The target was a putative phiE125 gp8 family phage protein from Jannaschia, and the sequence used may represent a single domain of it. The binding site lay mainly across a set of strands and their neighboring loops, with helical residues at its margin.

Target sequence: MVLRVLETEALADAALPVAQLATHMRLAEGYALVPGQEDRLRLRLRAAIATIERRLGLILIAREVVLTGPGGAARIAVPVGPNAVLVSVEQELGGVTSAITGGVLRLEDTLGPVLELPKAPPETAQLRVILQAGFANWDAVPAELAQAVLAWGEALDLGEDAPKAAERLIAPWRAARIGARV

Starting binder, a 68-residue minibinder: SRYTPEQIDAVAAYYRAAVGDGIASAEEQERLQSEGPDPDELREVFRIFREVAATGTLDELLERLRAR

In the starting model, the binder's helix 1 and the following loop met target N83, while helix 2 lay along target V85, L105 and L107. Helix 3 ran from target E64 and V87 past Q132 to A136 and A15.

All structures and changes in binding described here were computed, and none was measured. Each candidate carried one substitution and was compared with the current lead, initially the starting binder.

## Candidate 1: E30→R

E30→R was predicted to leave binding about the same. In helix 2, binder E30 had formed a salt bridge with target R106. The arginine found no steady partner, and binder Q33 stopped packing against target L105. Tolerance of a full charge reversal suggested that the salt bridge contributed little. The substitution was not retained.

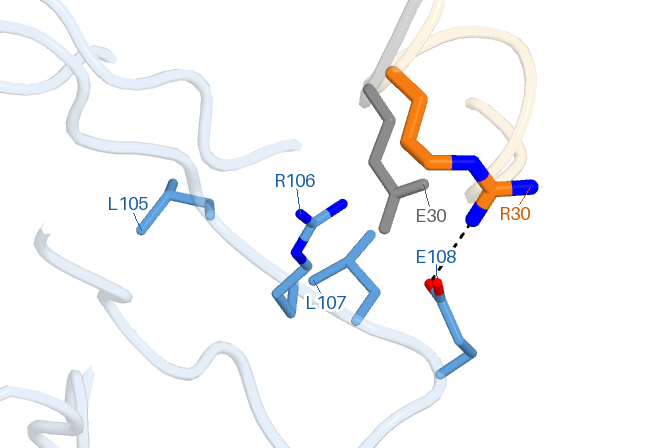
E30→R near target L105, R106, L107 and E108, with the old side chain in gray, the new one in orange and target residues in blue. Each close-up shows one of several predicted models, with close polar atoms joined by dashes; the text follows the consensus of the predictions, so the two can differ.

## Candidate 2: L42→F

With L42→F, the binder was predicted to bind far more weakly, and the change was dropped. L42, in helix 3, had only grazed target V85, L86 and V87. The variant could not be placed on the target with confidence, so its contacts offered no explanation. One possibility was that the rigid ring crowded the interface or disturbed the binder's own packing.

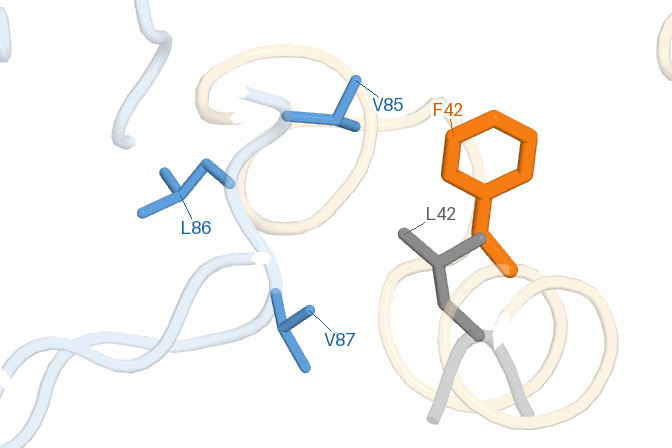
L42→F beside target V85, L86 and V87, with the variant superimposed on the earlier design's pose.

## Candidate 3: A53→Q

A53→Q was predicted to impair binding. The helix 3 alanine had rested against target A136, with its backbone hydrogen-bonded to target N137. Glutamine instead formed hydrogen bonds to the backbone of target A62 and A136 and packed against N137. However, binder R50 lost its packing with target A62, and binder A54 with target A15. The longer side chain may have won its new bonds by displacing its neighbors, and alanine was kept.

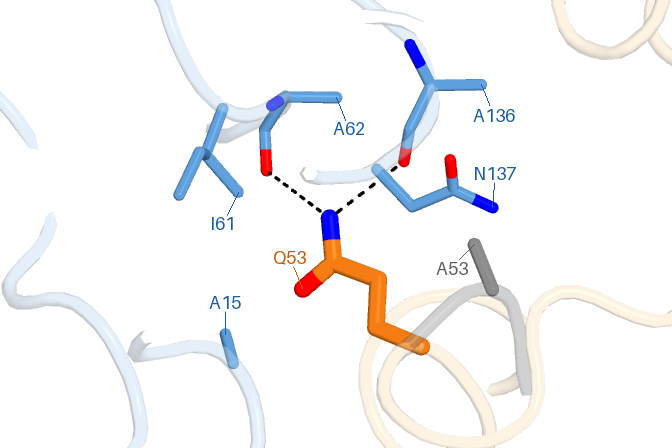
A53→Q among target A15, I61, A62, A136 and N137.

## Candidate 4: Q33→E

The Q33→E candidate was predicted to bind worse than the current lead and was set aside. From helix 2, Q33 had packed against target V85 and L105 and hydrogen-bonded to the backbone of L86 and L105. Glutamate barely reached these residues, and the salt bridge from binder E30 to target R106 also disappeared. Although similar to glutamine in shape, glutamate cannot donate a hydrogen bond to a backbone carbonyl, which probably made it a poor partner for these strands.

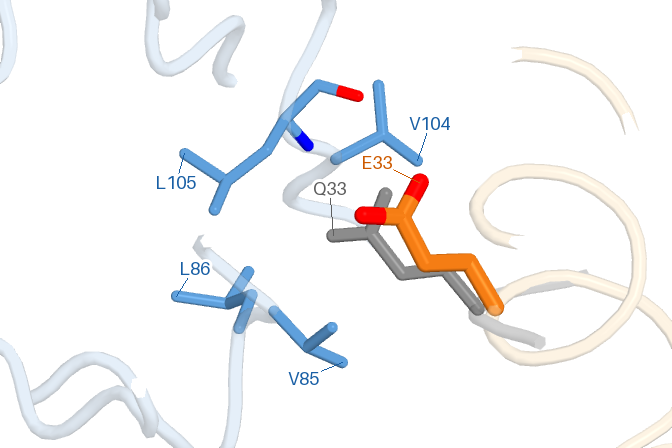
Q33→E facing target V85, L86, V104 and L105.

## Candidate 5: I23→D

Little change in binding was predicted for I23→D. This loop isoleucine had packed against target P82, F135 and V182, whereas aspartate only brushed target N83. Elsewhere, binder A18 gained packing and a backbone-to-backbone hydrogen bond with target A136, and binder A24 packed against N83. These gains may have offset the lost hydrophobic contact. The current lead stood.

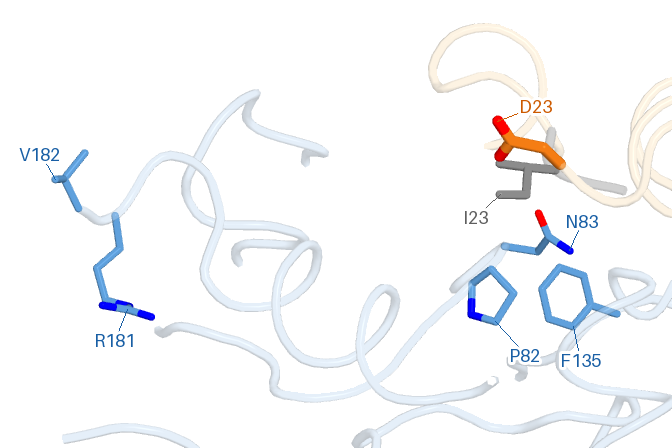
I23→D with target P82, N83, F135, R181 and V182.

## Candidate 6: E30→K

E30→K was predicted to bind about as well as the current lead, and it was not adopted. Lysine gave up the salt bridge to target R106 and made no lasting contact in its place. As with arginine, a positive charge here carried no evident cost, perhaps because the flexible side chain could turn toward solvent.

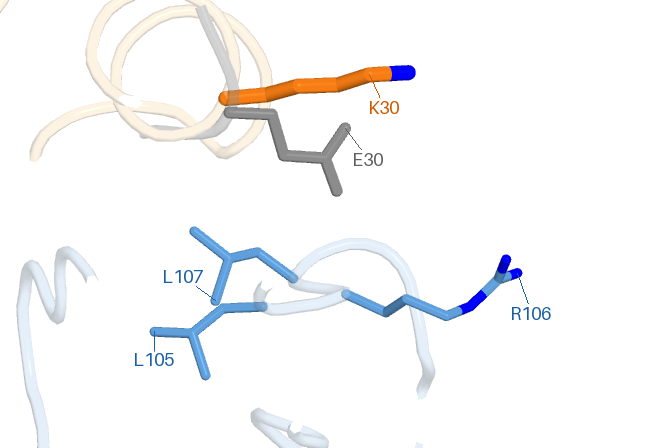
E30→K near target L105, R106 and L107.

## Candidate 7: L32→F

Weaker binding was predicted for L32→F, so leucine stayed. Both side chains packed against target V85 from helix 2, and the ring gained no new partner. Packing was lost at more distant points: binder Y14 with target N83, binder F46 with target V87, and binder A54 with target A15. The extra bulk seemed to alter how the other helices sat on the surface.

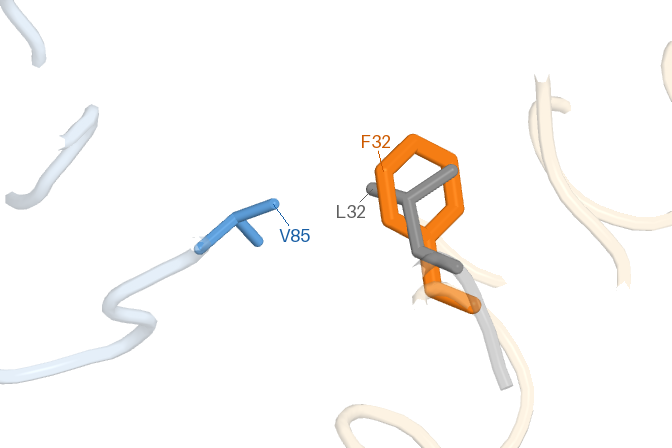
L32→F against target V85.

## Candidate 8: R43→L

R43→L was predicted to impair binding severely and was discarded. The helix 3 arginine had formed a salt bridge with target E64 while packing against target V87. Leucine packed against both residues but could not pair with the carboxylate, and binder A54 lost contact with target A15. Because local packing survived, the missing charge pair was the likeliest cause.

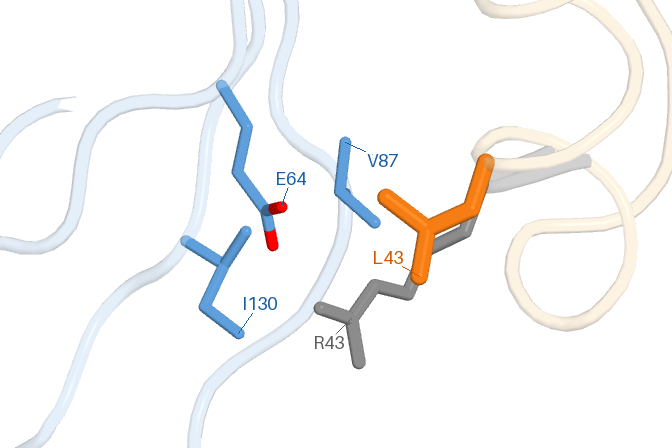
R43→L with target E64, V87 and I130.

## Candidate 9: R50→M

The binder carrying R50→M was predicted to bind much worse. R50, further along helix 3, had formed a salt bridge with target E9, hydrogen-bonded to target Q132 and packed against target A62 and R63. Methionine preserved only the A62 contact. Binder A53 also lost its backbone hydrogen bond to target N137, and binder A54 its packing with target A15. A long nonpolar chain apparently could not replace the charge and hydrogen-bond donors of arginine, which was kept.

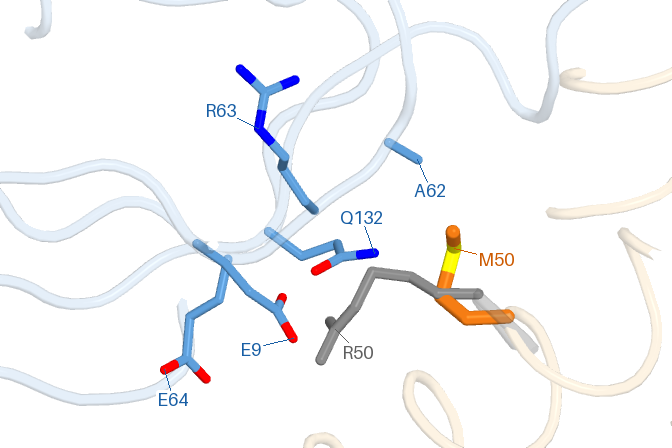
R50→M among target E9, A62, R63, E64 and Q132.

## Candidate 10: F49→M

For F49→M, the prediction was weaker binding. The helix 3 phenylalanine had packed against target A136, but methionine held no steady contact with the target, and binder A54 again lost target A15. A flexible chain may have filled this space less well than a flat, rigid ring. The current lead was unchanged.

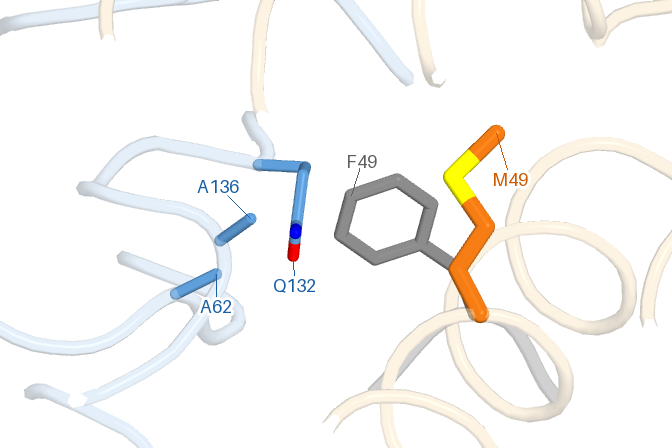
F49→M near target A62, Q132 and A136.

## Candidate 11: F46→V

F46→V was predicted to bind far more weakly and was not taken forward. From the middle of helix 3, F46 had covered target V85, V87 and Q132; valine reached only Q132. Binder Y14 and R50 lost their packing with target N83 and A62, respectively, and binder Q29 lost its hydrogen bond to the backbone of target A84. Valine was probably too short to reach V85, and its β-branched shape is also less suited to a helix.

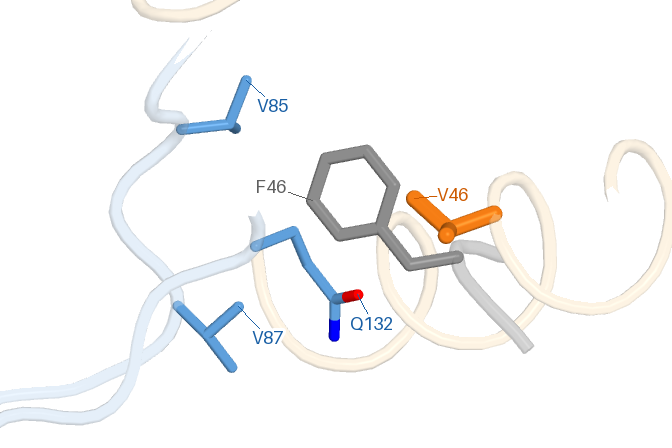
F46→V opposite target V85, V87 and Q132.

## Candidate 12: E30→Q

E30→Q was predicted to bind neither better nor worse to any clear degree, so glutamate remained. The neutral amide replaced the salt bridge with glancing contact to target L105, R106 and L107. With negative, positive and neutral side chains all faring alike, charge at binder position 30 appeared to matter little.

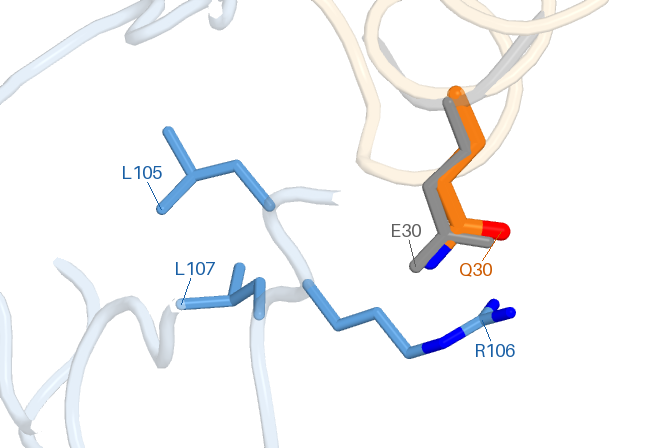
E30→Q alongside target L105, R106 and L107.

## Candidate 13: T55→F

Introducing T55→F was predicted to impair binding, and threonine was retained. At the end of helix 3, it had only skimmed target A14, and phenylalanine found no stable contact. Binder Q29, Q33 and F46 lost their packing with target N83, L105 and V87, respectively. The local contacts did not explain these distant losses.

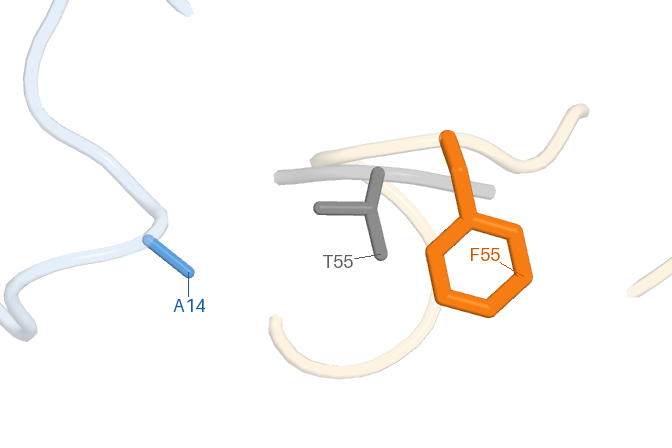
T55→F near target A14.

## Candidate 14: F49→L

The F49→L variant was predicted to bind more weakly and was dropped. Like methionine, leucine lost target A136 without finding another partner. Binder Q33 gained packing with target V104, and binder A53 with target N137, but binder F46 lost target V87 and binder R50 no longer packed against target A62 or R63. This second aliphatic replacement suggested that hydrophobicity alone was insufficient at position 49.

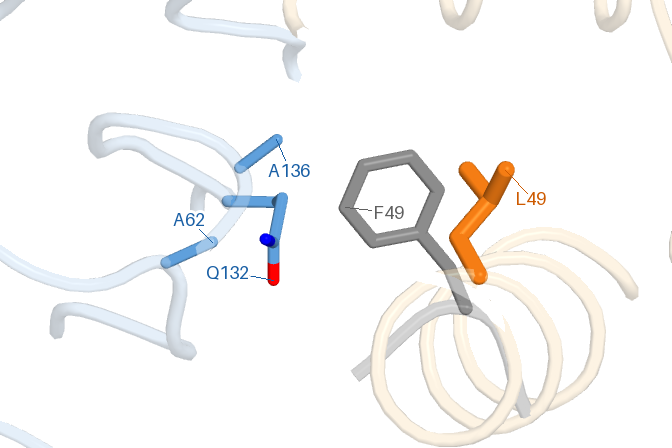
F49→L near target A62, Q132 and A136.

## Candidate 15: Y14→H

With Y14→H, the binder was predicted to bind worse. The helix 1 tyrosine had hydrogen-bonded to the backbone of target N83 and packed against N83 and V85. Histidine kept only V85, and the binder shifted on the target. Binder G22 and A24 lost their backbone hydrogen bonds to N83, binder I23 moved from target F135 to L105 and R106, and binder Q29 met target V104. Tyrosine's longer reach and hydroxyl probably helped hold the binder's loop in register, and it was kept.

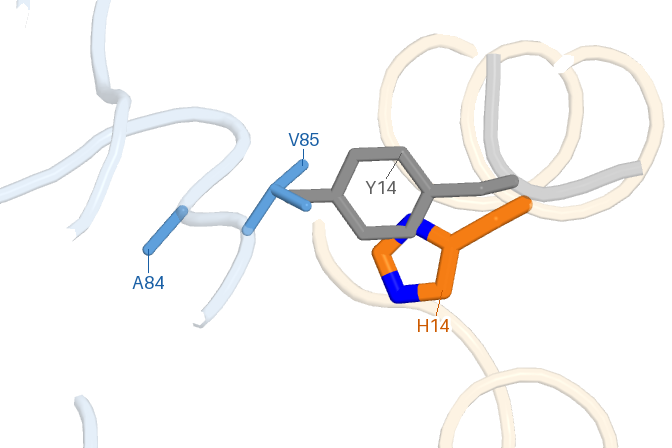
Y14→H with target A84 and V85, with the earlier binder superimposed on the new pose.

## Candidate 16: F49→Y

F49→Y was predicted to improve binding, and this candidate became the current lead. The side chain now packed against target Q132 instead of A136. Tyrosine preserved the ring that methionine and leucine had lacked, and its hydroxyl may have suited the polar surroundings of Q132, although no hydrogen bond from it was seen.

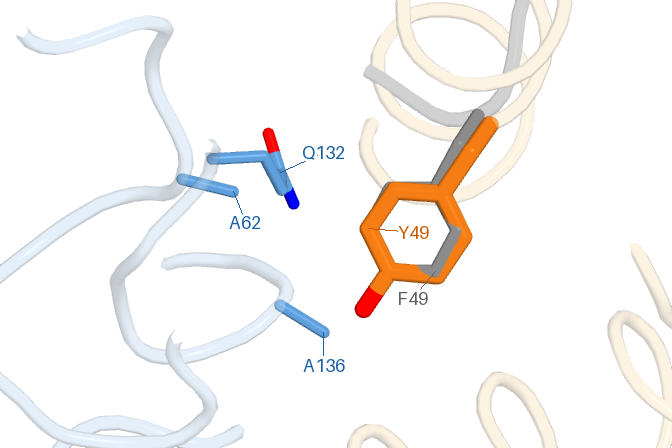
F49→Y with target A62, Q132 and A136.

## Candidate 17: F46→L

Added to the lead carrying Y49, F46→L was predicted to bind more tightly and was adopted. Leucine kept the contacts with target V85 and Q132 but gave up V87, as did binder L42. Binder R50 gained packing against Q132. Unlike valine, leucine still reached V85, and being smaller than phenylalanine it may have let R50 settle closer to Q132. It was examined only alongside Y49, so the benefit might have depended on that neighbor.

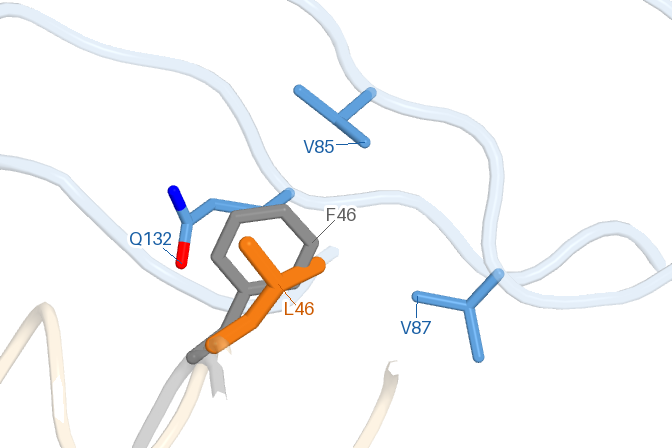
F46→L opposite target V85, V87 and Q132.

## Final design and target preferences

The best design carried F46→L + F49→Y. It was predicted to bind better than the starting binder, and its interface was modelled with confidence.

Final sequence: SRYTPEQIDAVAAYYRAAVGDGIASAEEQERLQSEGPDPDELREVLRIYREVAATGTLDELLERLRAR

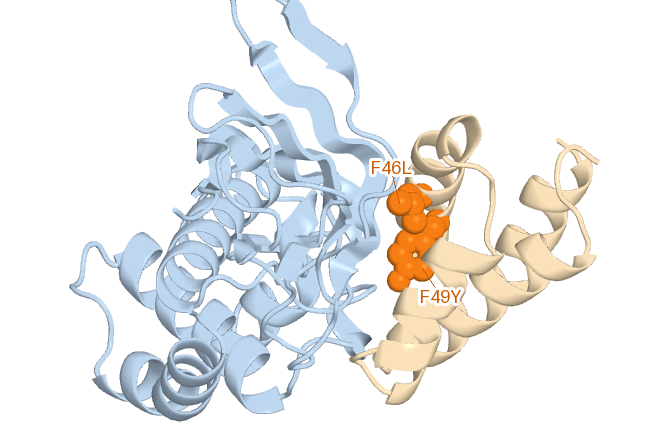
The final complex, with the target in pale blue, the binder in pale orange and the side chains changed by F46→L + F49→Y as orange spheres.

The predictions favored a helix 3 that paired charges with the target and packed around its Q132. Binder R43 and R50 formed salt bridges with target E64 and E9, and nonpolar replacement of either brought a large predicted loss. Between them, position 46 suited a hydrophobic side chain long enough to reach target V85, with leucine preferred in the presence of Y49. Position 49 favored an aromatic ring, tyrosine above phenylalanine.

Elsewhere, the models favored side chains able to hydrogen-bond to the target's backbone: binder Y14 at target N83, and binder Q33, rather than glutamate, at target L105. Binder G22, A24 and Q29 added hydrogen bonds around target N83 and A84 but were never varied. Binder position 30 tolerated either charge or none, and position 23 tolerated aspartate.

The predictions argued against shortening Y14 to histidine or position 46 to valine, and against removing the ring at position 49 or either interface arginine. They also disfavored the added bulk of glutamine at binder position 53 and of phenylalanine at positions 32, 55 and especially 42.